The target is a DUF2726 domain-containing protein from Bacillaceae: MYPKKFLEGSRCRWCTFEQRGEKQRKTTRDFQREVKMETGDEFEVISEYQGAHEPIQVKHRECGRIFELEAARNLLVFPRCRLCKNNESIGEKMVREFLQERSWDYQSQYRFYDCRDRYPLPFDFAVFNKNELAFLIEYDGHGHFRPVEIYGGEEEFKEVKRRDQMKTDYCKERNIHLLRIPYFEREDMAEIIDQFIEENELSME

The starting design is an 80-residue minibinder: MSEEEKEKIIEKIRELSEKLEEVEDEEEFANLVDKAFYLAQKLPDEPKYKKLKDVLVDYLYFNEADKESVLEALKEVINQ

Folding the sequences together gives this model.
Amino acid sequence: MYPKKFLEGSRCRWCTFEQRGEKQRKTTRDFQREVKMETGDEFEVISEYQGAHEPIQVKHRECGRIFELEAARNLLVFPRCRLCKNNESIGEKMVREFLQERSWDYQSQYRFYDCRDRYPLPFDFAVFNKNELAFLIEYDGHGHFRPVEIYGGEEEFKEVKRRDQMKTDYCKERNIHLLRIPYFEREDMAEIIDQFIEENELSME
Amino acid sequence: MSEEEKEKIIEKIRELSEKLEEVEDEEEFANLVDKAFYLAQKLPDEPKYKKLKDVLVDYLYFNEADKESVLEALKEVINQ
Repeated sequence: MYPKKFLEGSRCRWCTFEQRGEKQRKTTRDFQREVKMETGDEFEVISEYQGAHEPIQVKHRECGRIFELEAARNLLVFPRCRLCKNNESIGEKMVREFLQERSWDYQSQYRFYDCRDRYPLPFDFAVFNKNELAFLIEYDGHGHFRPVEIYGGEEEFKEVKRRDQMKTDYCKERNIHLLRIPYFEREDMAEIIDQFIEENELSME
Repeated sequence: MSEEEKEKIIEKIRELSEKLEEVEDEEEFANLVDKAFYLAQKLPDEPKYKKLKDVLVDYLYFNEADKESVLEALKEVINQ
């Protein structure tokens, strides 16, 4: 295992110490480890890694589809299957399974016509009680918390934050309960959801 | 990047845009859009190219753009 990423306020640095001449590039195994870190077990790397900007073939385990990315790094930037009907991440899947375990009525990718940027903005889940909207859940992946260099870094990150704020403002104006679950709290989502319901005195049956 | 390099990339994107207008298969369409995205990532960081990349990502990964939006965004870049 290579030494860790080194992050500073205004820029990211990589620090590594390596035997000279042996490793100047990331191996297929190293890339597979990164994919696991970013996506859990959702994606399998099935071809050789030949560089961040070189093609790679991957399999989406949930749907079984295999596809080629023209640039391998895009899997780390956008850890989603472009061929899948629902484009669900592992964290979104965990939320959905939690909602199903509770036998709650819900809809995925819920949109309000008047909550939009260019298109109506989708909320990951809308949870209903007796045919009335009780609350919304947003699962926030890594792109909500750091700039992504491929997209112009700071400018694209500002757009993500702007859209997030539009959703927040929309919910505030209409007294809609919105729960956000960041990817780094994924393992605690059951407790987070239960506490949210209690804190907001929501009636769920 | 040189203007010459940019024009070569845009010409490749134009070729993909023309193919995309004829493709009916959903997987083939998405695969060609990924190729267009790869090329768009090489373009200078300008608002019009950022807009294109946003639409392609919305189509590829977020299920937020439709095929018509992709084709329109491509035409805006190649018809500059």

The binder's second helix lies against the target's Arg65, Glu70, Asn74 and Arg82, forming salt bridges and hydrogen bonds. Binder residues Phe37, Val57, Tyr61 and Phe62, from the second and third helices, gather around the target's Phe78. All structures and binding outcomes here come from computer prediction, not measurement. Each design makes replacements in the best design so far and is compared with it.

## Design 1

What happens with glutamate in place of Asp34, aspartate in place of Gln41, tyrosine in place of Lys51 and tryptophan in place of Glu64?

Predicted binding is greatly reduced, and no reliable pose emerges. Asp34 formed a salt bridge with target Arg82, and Gln41 hydrogen-bonded to target Asn74. Changing their reach may disrupt both, though no replacement is tested alone.

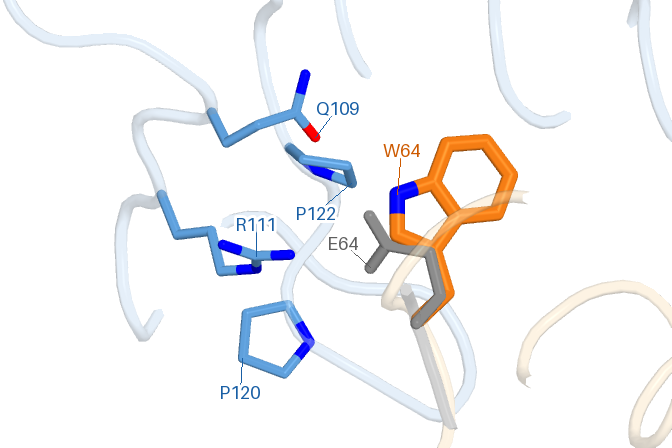
Tryptophan in place of Glu64 near target Gln109 and Arg111, with the old side chain gray, the new one orange and the target blue. Throughout, dashed lines are the polar contacts of just the one model drawn; the text counts only contacts that most of the models share.

## Design 2

How about leucine in place of Glu27, aspartate in place of Lys51, isoleucine in place of Glu64 and leucine in place of Ser69?

This design ranks lower, with an uncertain pose. Only Glu27 had steady contacts, so losing its salt bridge to target Arg65 is a plausible cause.

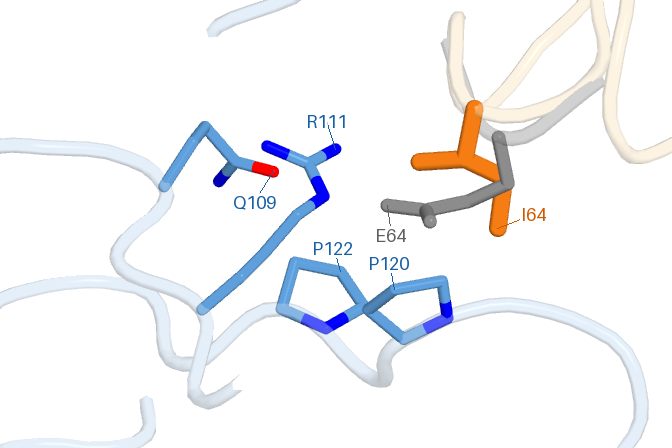
Isoleucine in place of Glu64, with target Gln109, Arg111 and Pro122.

## Design 3

What does phenylalanine in place of Ala65 do?

The predicted effect is negative. This binder loop position had no steady contact, and the new ring rests on target Tyr119. The added packing does not explain the decline.

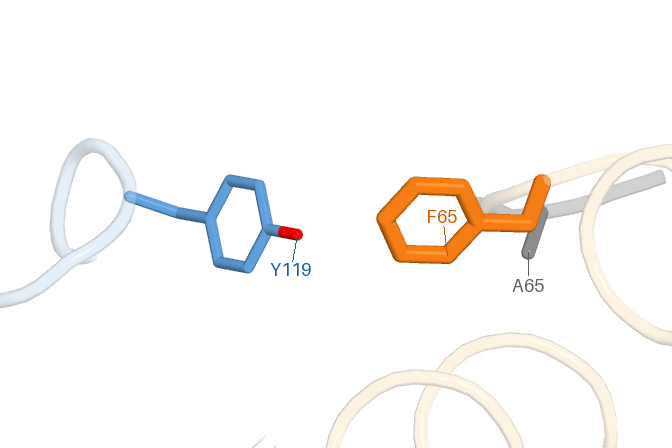
Phenylalanine in place of Ala65, with target Tyr119.

## Design 4

What follows from tryptophan in place of Phe37 and tyrosine in place of Phe62?

The design ranks far lower and has no dependable pose. Both original rings packed against target Phe78, where extra bulk at either position might not fit.

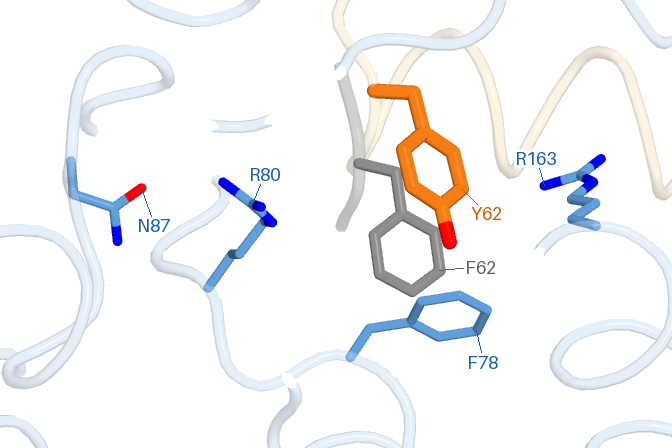
Tyrosine in place of Phe62, with target Phe78 and Arg80.

## Design 5

How does tyrosine in place of Phe62 fare with lysine in place of Glu64?

Predicted binding is improved, and both replacements are kept. The pose shifts, and Tyr62 trades target Phe78 for Tyr2 and Arg80. Position 64, previously without steady contact, packs against target Tyr119 and hydrogen-bonds through its backbone to Arg111. Binder Asp58 gains a salt bridge to target Arg118. The credit cannot be divided, but Trp37 now looks the likelier problem in design 4.

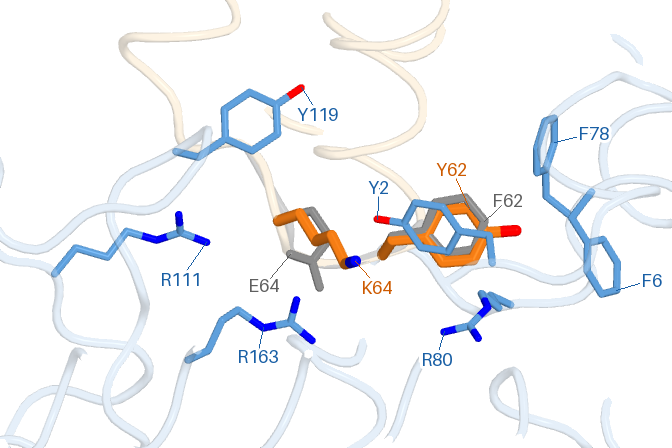
Tyrosine in place of Phe62 and lysine in place of Glu64, with target Tyr2, Arg80, Arg111 and Tyr119.

## Design 6

What comes of arginine in place of Lys50?

The predicted effect is positive, making this the best design so far. Lys50 had no steady partner, whereas arginine lies against target Arg116. Despite their like charges, the flat ends of arginines can stack, which may help here.

The pose shifts again. Binder Asp54 forms a salt bridge with Arg116, and binder Phe37 and Gln41 reach target Tyr119, while Asp58 lets go of Arg118 and Tyr119.

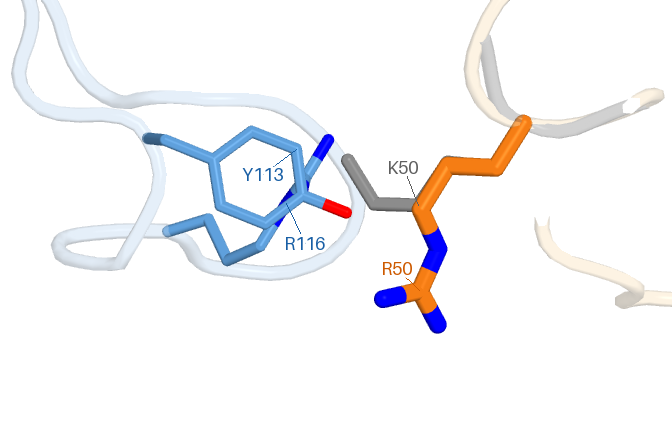
Arginine in place of Lys50, with target Tyr113 and Arg116.

## Design 7

What about alanine in place of Val57?

Predicted binding is sharply reduced. Valine touched both Phe78 and Tyr119 of the target, but alanine reaches only Phe78. The branched side chain probably fills the space between these rings.

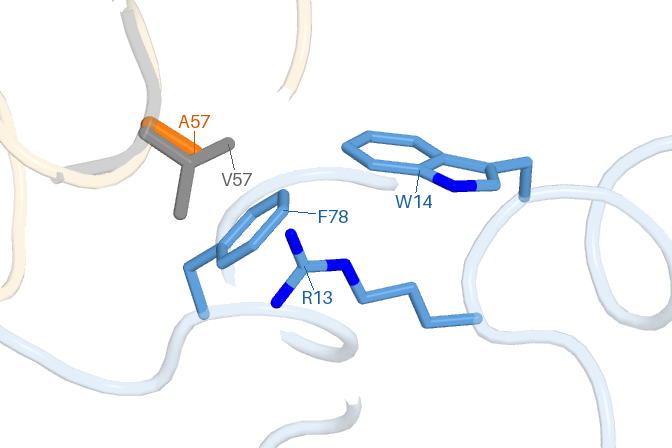
Alanine in place of Val57, with target Arg13, Trp14 and Phe78.

## Design 8

What results from tryptophan in place of Glu27, glutamine in place of Asp34, asparagine in place of Tyr38 and valine in place of Tyr61?

The predicted effect is strongly negative, and the pose is unresolved. The charge that paired with target Arg82 is gone, as are the rings that covered target Glu70 and Ala71, and Phe78 and Arg80. Any of these losses could contribute.

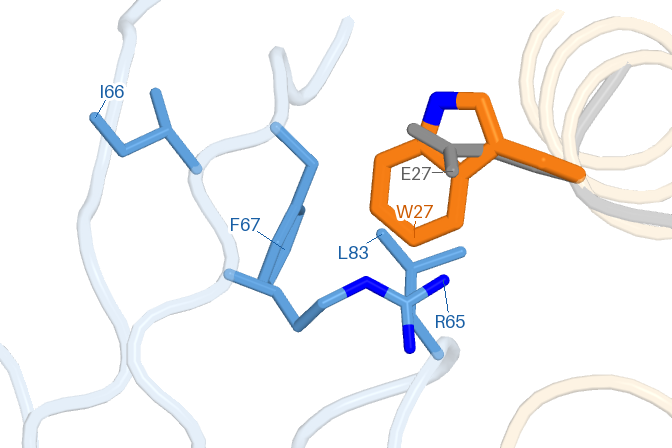
Tryptophan in place of Glu27, with target Arg65 and Leu83.

## Design 9

How does the binder do with leucine in place of Glu27 and arginine in place of Gln41?

It ranks much lower, without a trustworthy pose. Glu27 lay against target Leu83, and Gln41 hydrogen-bonded to target Asn74 and Tyr119. A long, charged arginine may not fit there, although Leu27 also appeared in the lower-ranked design 2.

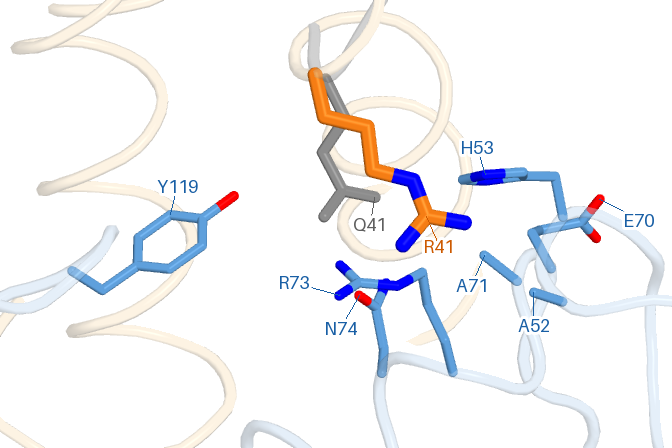
Arginine in place of Gln41, with target Asn74 and Tyr119.

## Design 10

What does aspartate in place of Glu27 do?

Predicted binding is reduced. The shorter acid still touches target Leu83 and gains a salt bridge to Arg65, while binder Lys64 loses its packing on target Gln109. These contacts offer no clear explanation.

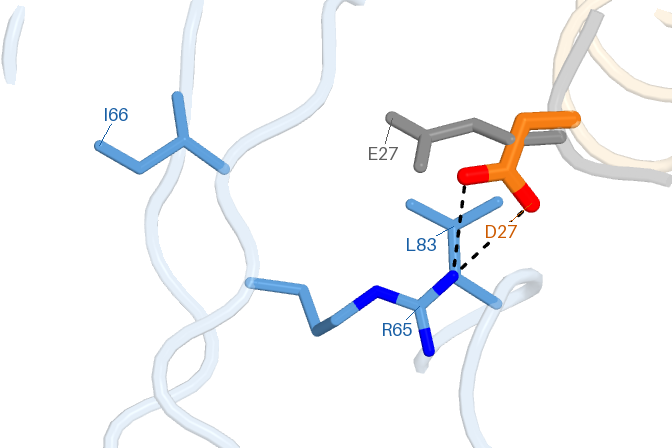
Aspartate in place of Glu27, with target Arg65 and Leu83.

## Design 11

What happens with tryptophan in place of Phe37, arginine in place of Tyr38, glutamate in place of Asp54 and arginine in place of Tyr61?

This design ranks far lower, with no reliable placement. Trp37 may crowd target Phe78 and Tyr119, and Arg61 puts positive charge where a ring lay against target Arg80 and Arg82. Individual effects cannot be separated.

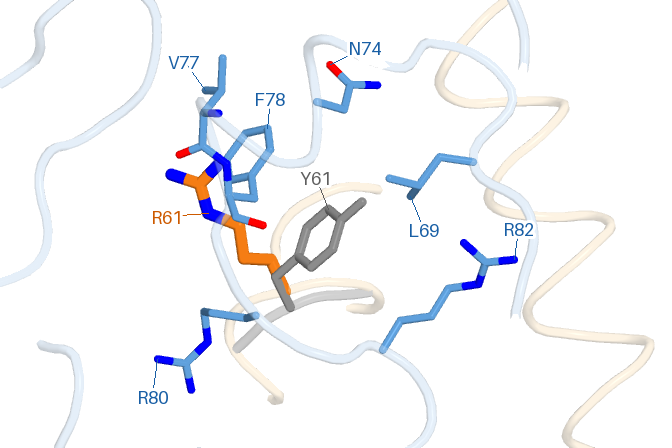
Arginine in place of Tyr61, with target Phe78, Arg80 and Arg82.

## Design 12

How about aspartate in place of Phe37 and tryptophan in place of Tyr62?

Predicted binding is greatly reduced, and the pose is uncertain. Aspartate puts a charge where Phe37 met the target's aromatic rings. Tyr62 had settled among target Phe78, Arg80, Gln109, Arg111 and Pro122, possibly too snug a space for tryptophan.

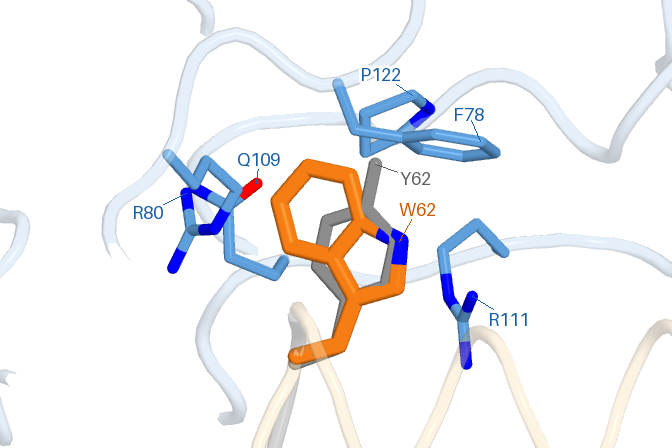
Tryptophan in place of Tyr62, with target Arg80, Gln109, Arg111 and Pro122.

## Design 13

What follows from histidine in place of Tyr61?

The predicted effect is negative. Histidine keeps the packing on target Phe78 and Arg80 and the backbone hydrogen bond to Arg80, but no longer touches Arg82. Its smaller, more polar ring probably covers this patch less well.

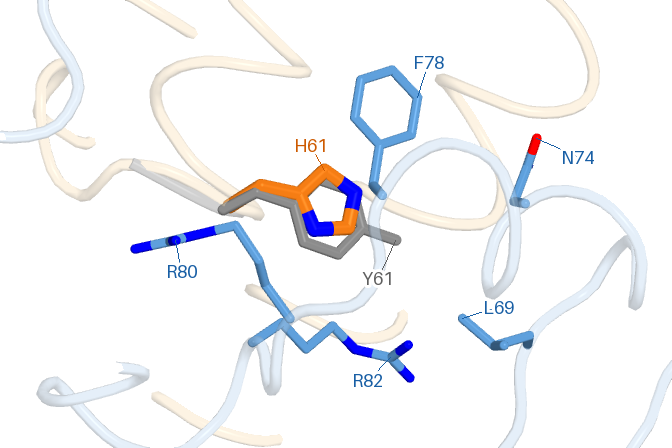
Histidine in place of Tyr61, with target Phe78, Arg80 and Arg82.

## Design 14

What comes of histidine in place of Asn31, histidine in place of Tyr38, lysine in place of Arg50 and arginine in place of Lys64?

The design ranks lower. In a shifted pose, His31 only grazes target Arg82, where asparagine made a hydrogen bond, and His38 keeps only target Glu70. Arg64 lies on target Tyr119, whereas lysine met Ser108 and Gln109. With Lys50 back, the Arg116 contacts gained in design 6 disappear, suggesting that Arg50 helps set the pose.

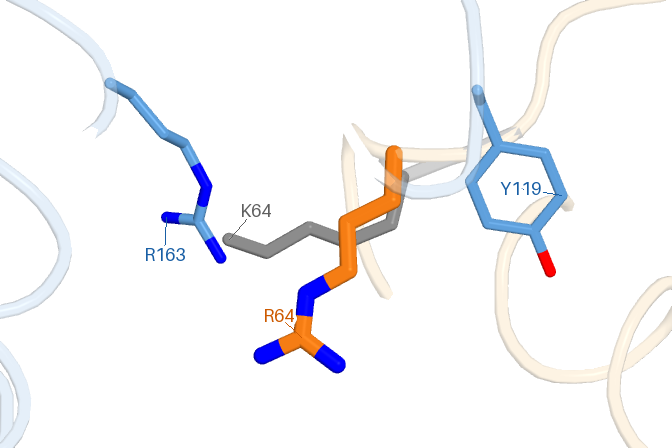
Arginine in place of Lys64, with target Tyr119 and Arg163.

## Design 15

What results from threonine in place of Tyr38, tyrosine in place of Arg50, tryptophan in place of Tyr61 and asparagine in place of Tyr62?

The predicted effect is strongly negative, leaving no dependable pose. Losing Arg50 against target Arg116, or the Tyr62 ring against target Arg111 and Pro122, could be responsible, but neither is isolated.

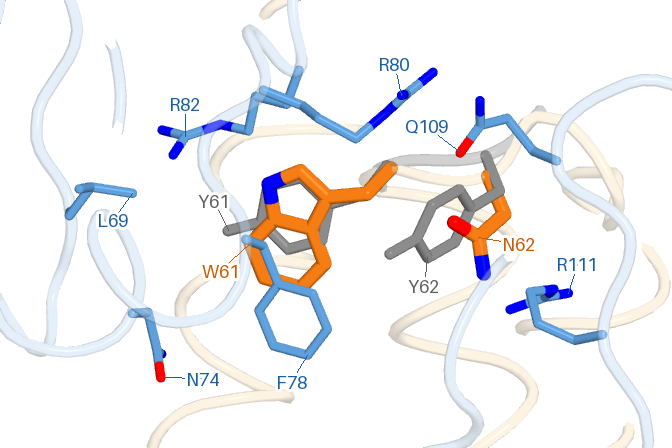
Tryptophan in place of Tyr61 and asparagine in place of Tyr62, with target Phe78, Arg80 and Arg111.

## Design 16

What happens with valine in place of Tyr38, alanine in place of Leu39, leucine in place of Lys53 and tryptophan in place of Tyr61?

Predicted binding is improved, and all four replacements are kept. Val38 still packs against target Glu70 and Ala71, though tyrosine's hydrogen bond to the target's His53 backbone is lost. Position 39 makes no steady contact either way.

Leu53 keeps the packing on target Tyr119 while removing a positive charge near Arg118, which may ease repulsion. Trp61 covers target Phe78 and Arg80 but not Arg82, so losing that contact need not be costly. No single replacement can claim the gain.

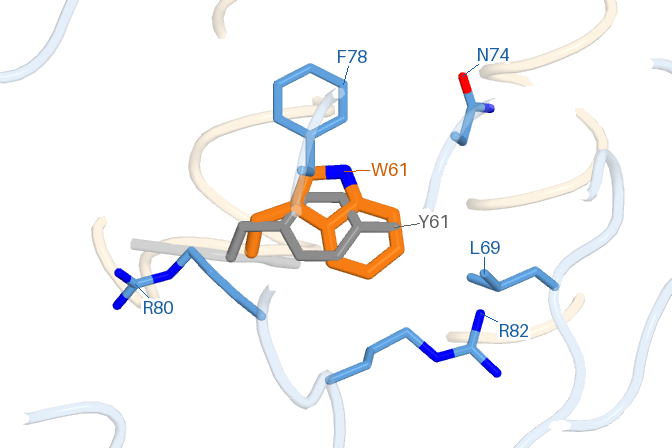
Tryptophan in place of Tyr61, with target Phe78, Arg80 and Arg82.

## Design 17

What does glutamate in place of Trp61 do?

Predicted binding is sharply reduced, and no reliable pose remains. An acid might seem to suit target Arg80, but the broad ring covering it and Phe78 apparently matters more.

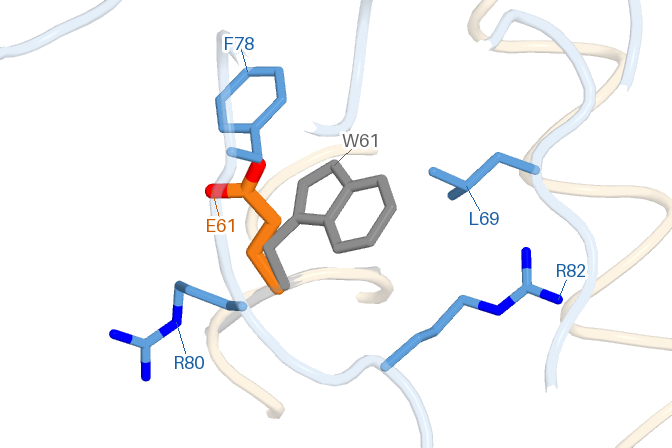
Glutamate in place of Trp61, with target Phe78 and Arg80.

## What the target wants

The best design overall is design 16, which carries the replacements from designs 5 and 6. It ranks far higher than the start, with a confidently predicted interface.

Its sequence is: MSEEEKEKIIEKIRELSEKLEEVEDEEEFANLVDKAFVAAQKLPDEPKYRKLLDVLVDYLWYNKADKESVLEALKEVINQ

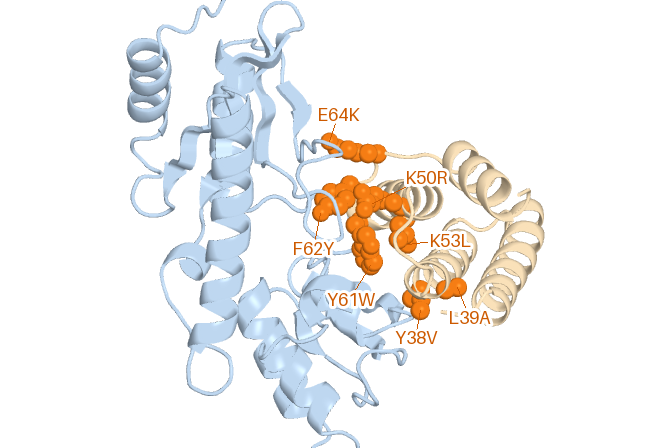
The final complex, with the target pale blue, the binder pale orange and side chains that differ from the start as orange spheres.

The predictions favor a hydrophobic center against target Phe78 and Tyr119, built from binder Phe37, Val57 and a large aromatic ring at 61. Leu53 and Tyr62 extend this packing, although neither was tested alone.

Around that center, the favored design pairs binder Glu27, Asp34, Asp54 and Asp58 with target Arg65, Arg82, Arg116 and Arg111, respectively, and binder Lys35 with target Glu70. Binder Asn31 and Gln41 supply hydrogen bonds, Lys64 bonds to the target's backbone at Ser108 and Gln109, and arginine is preferred to lysine at 50.

The predictions argue against shrinking Val57, shortening Glu27, placing histidine or glutamate at 61, or putting phenylalanine at 65. Replacing Phe37, Asp34 or Gln41 also looks risky, though that evidence comes only from combined replacements.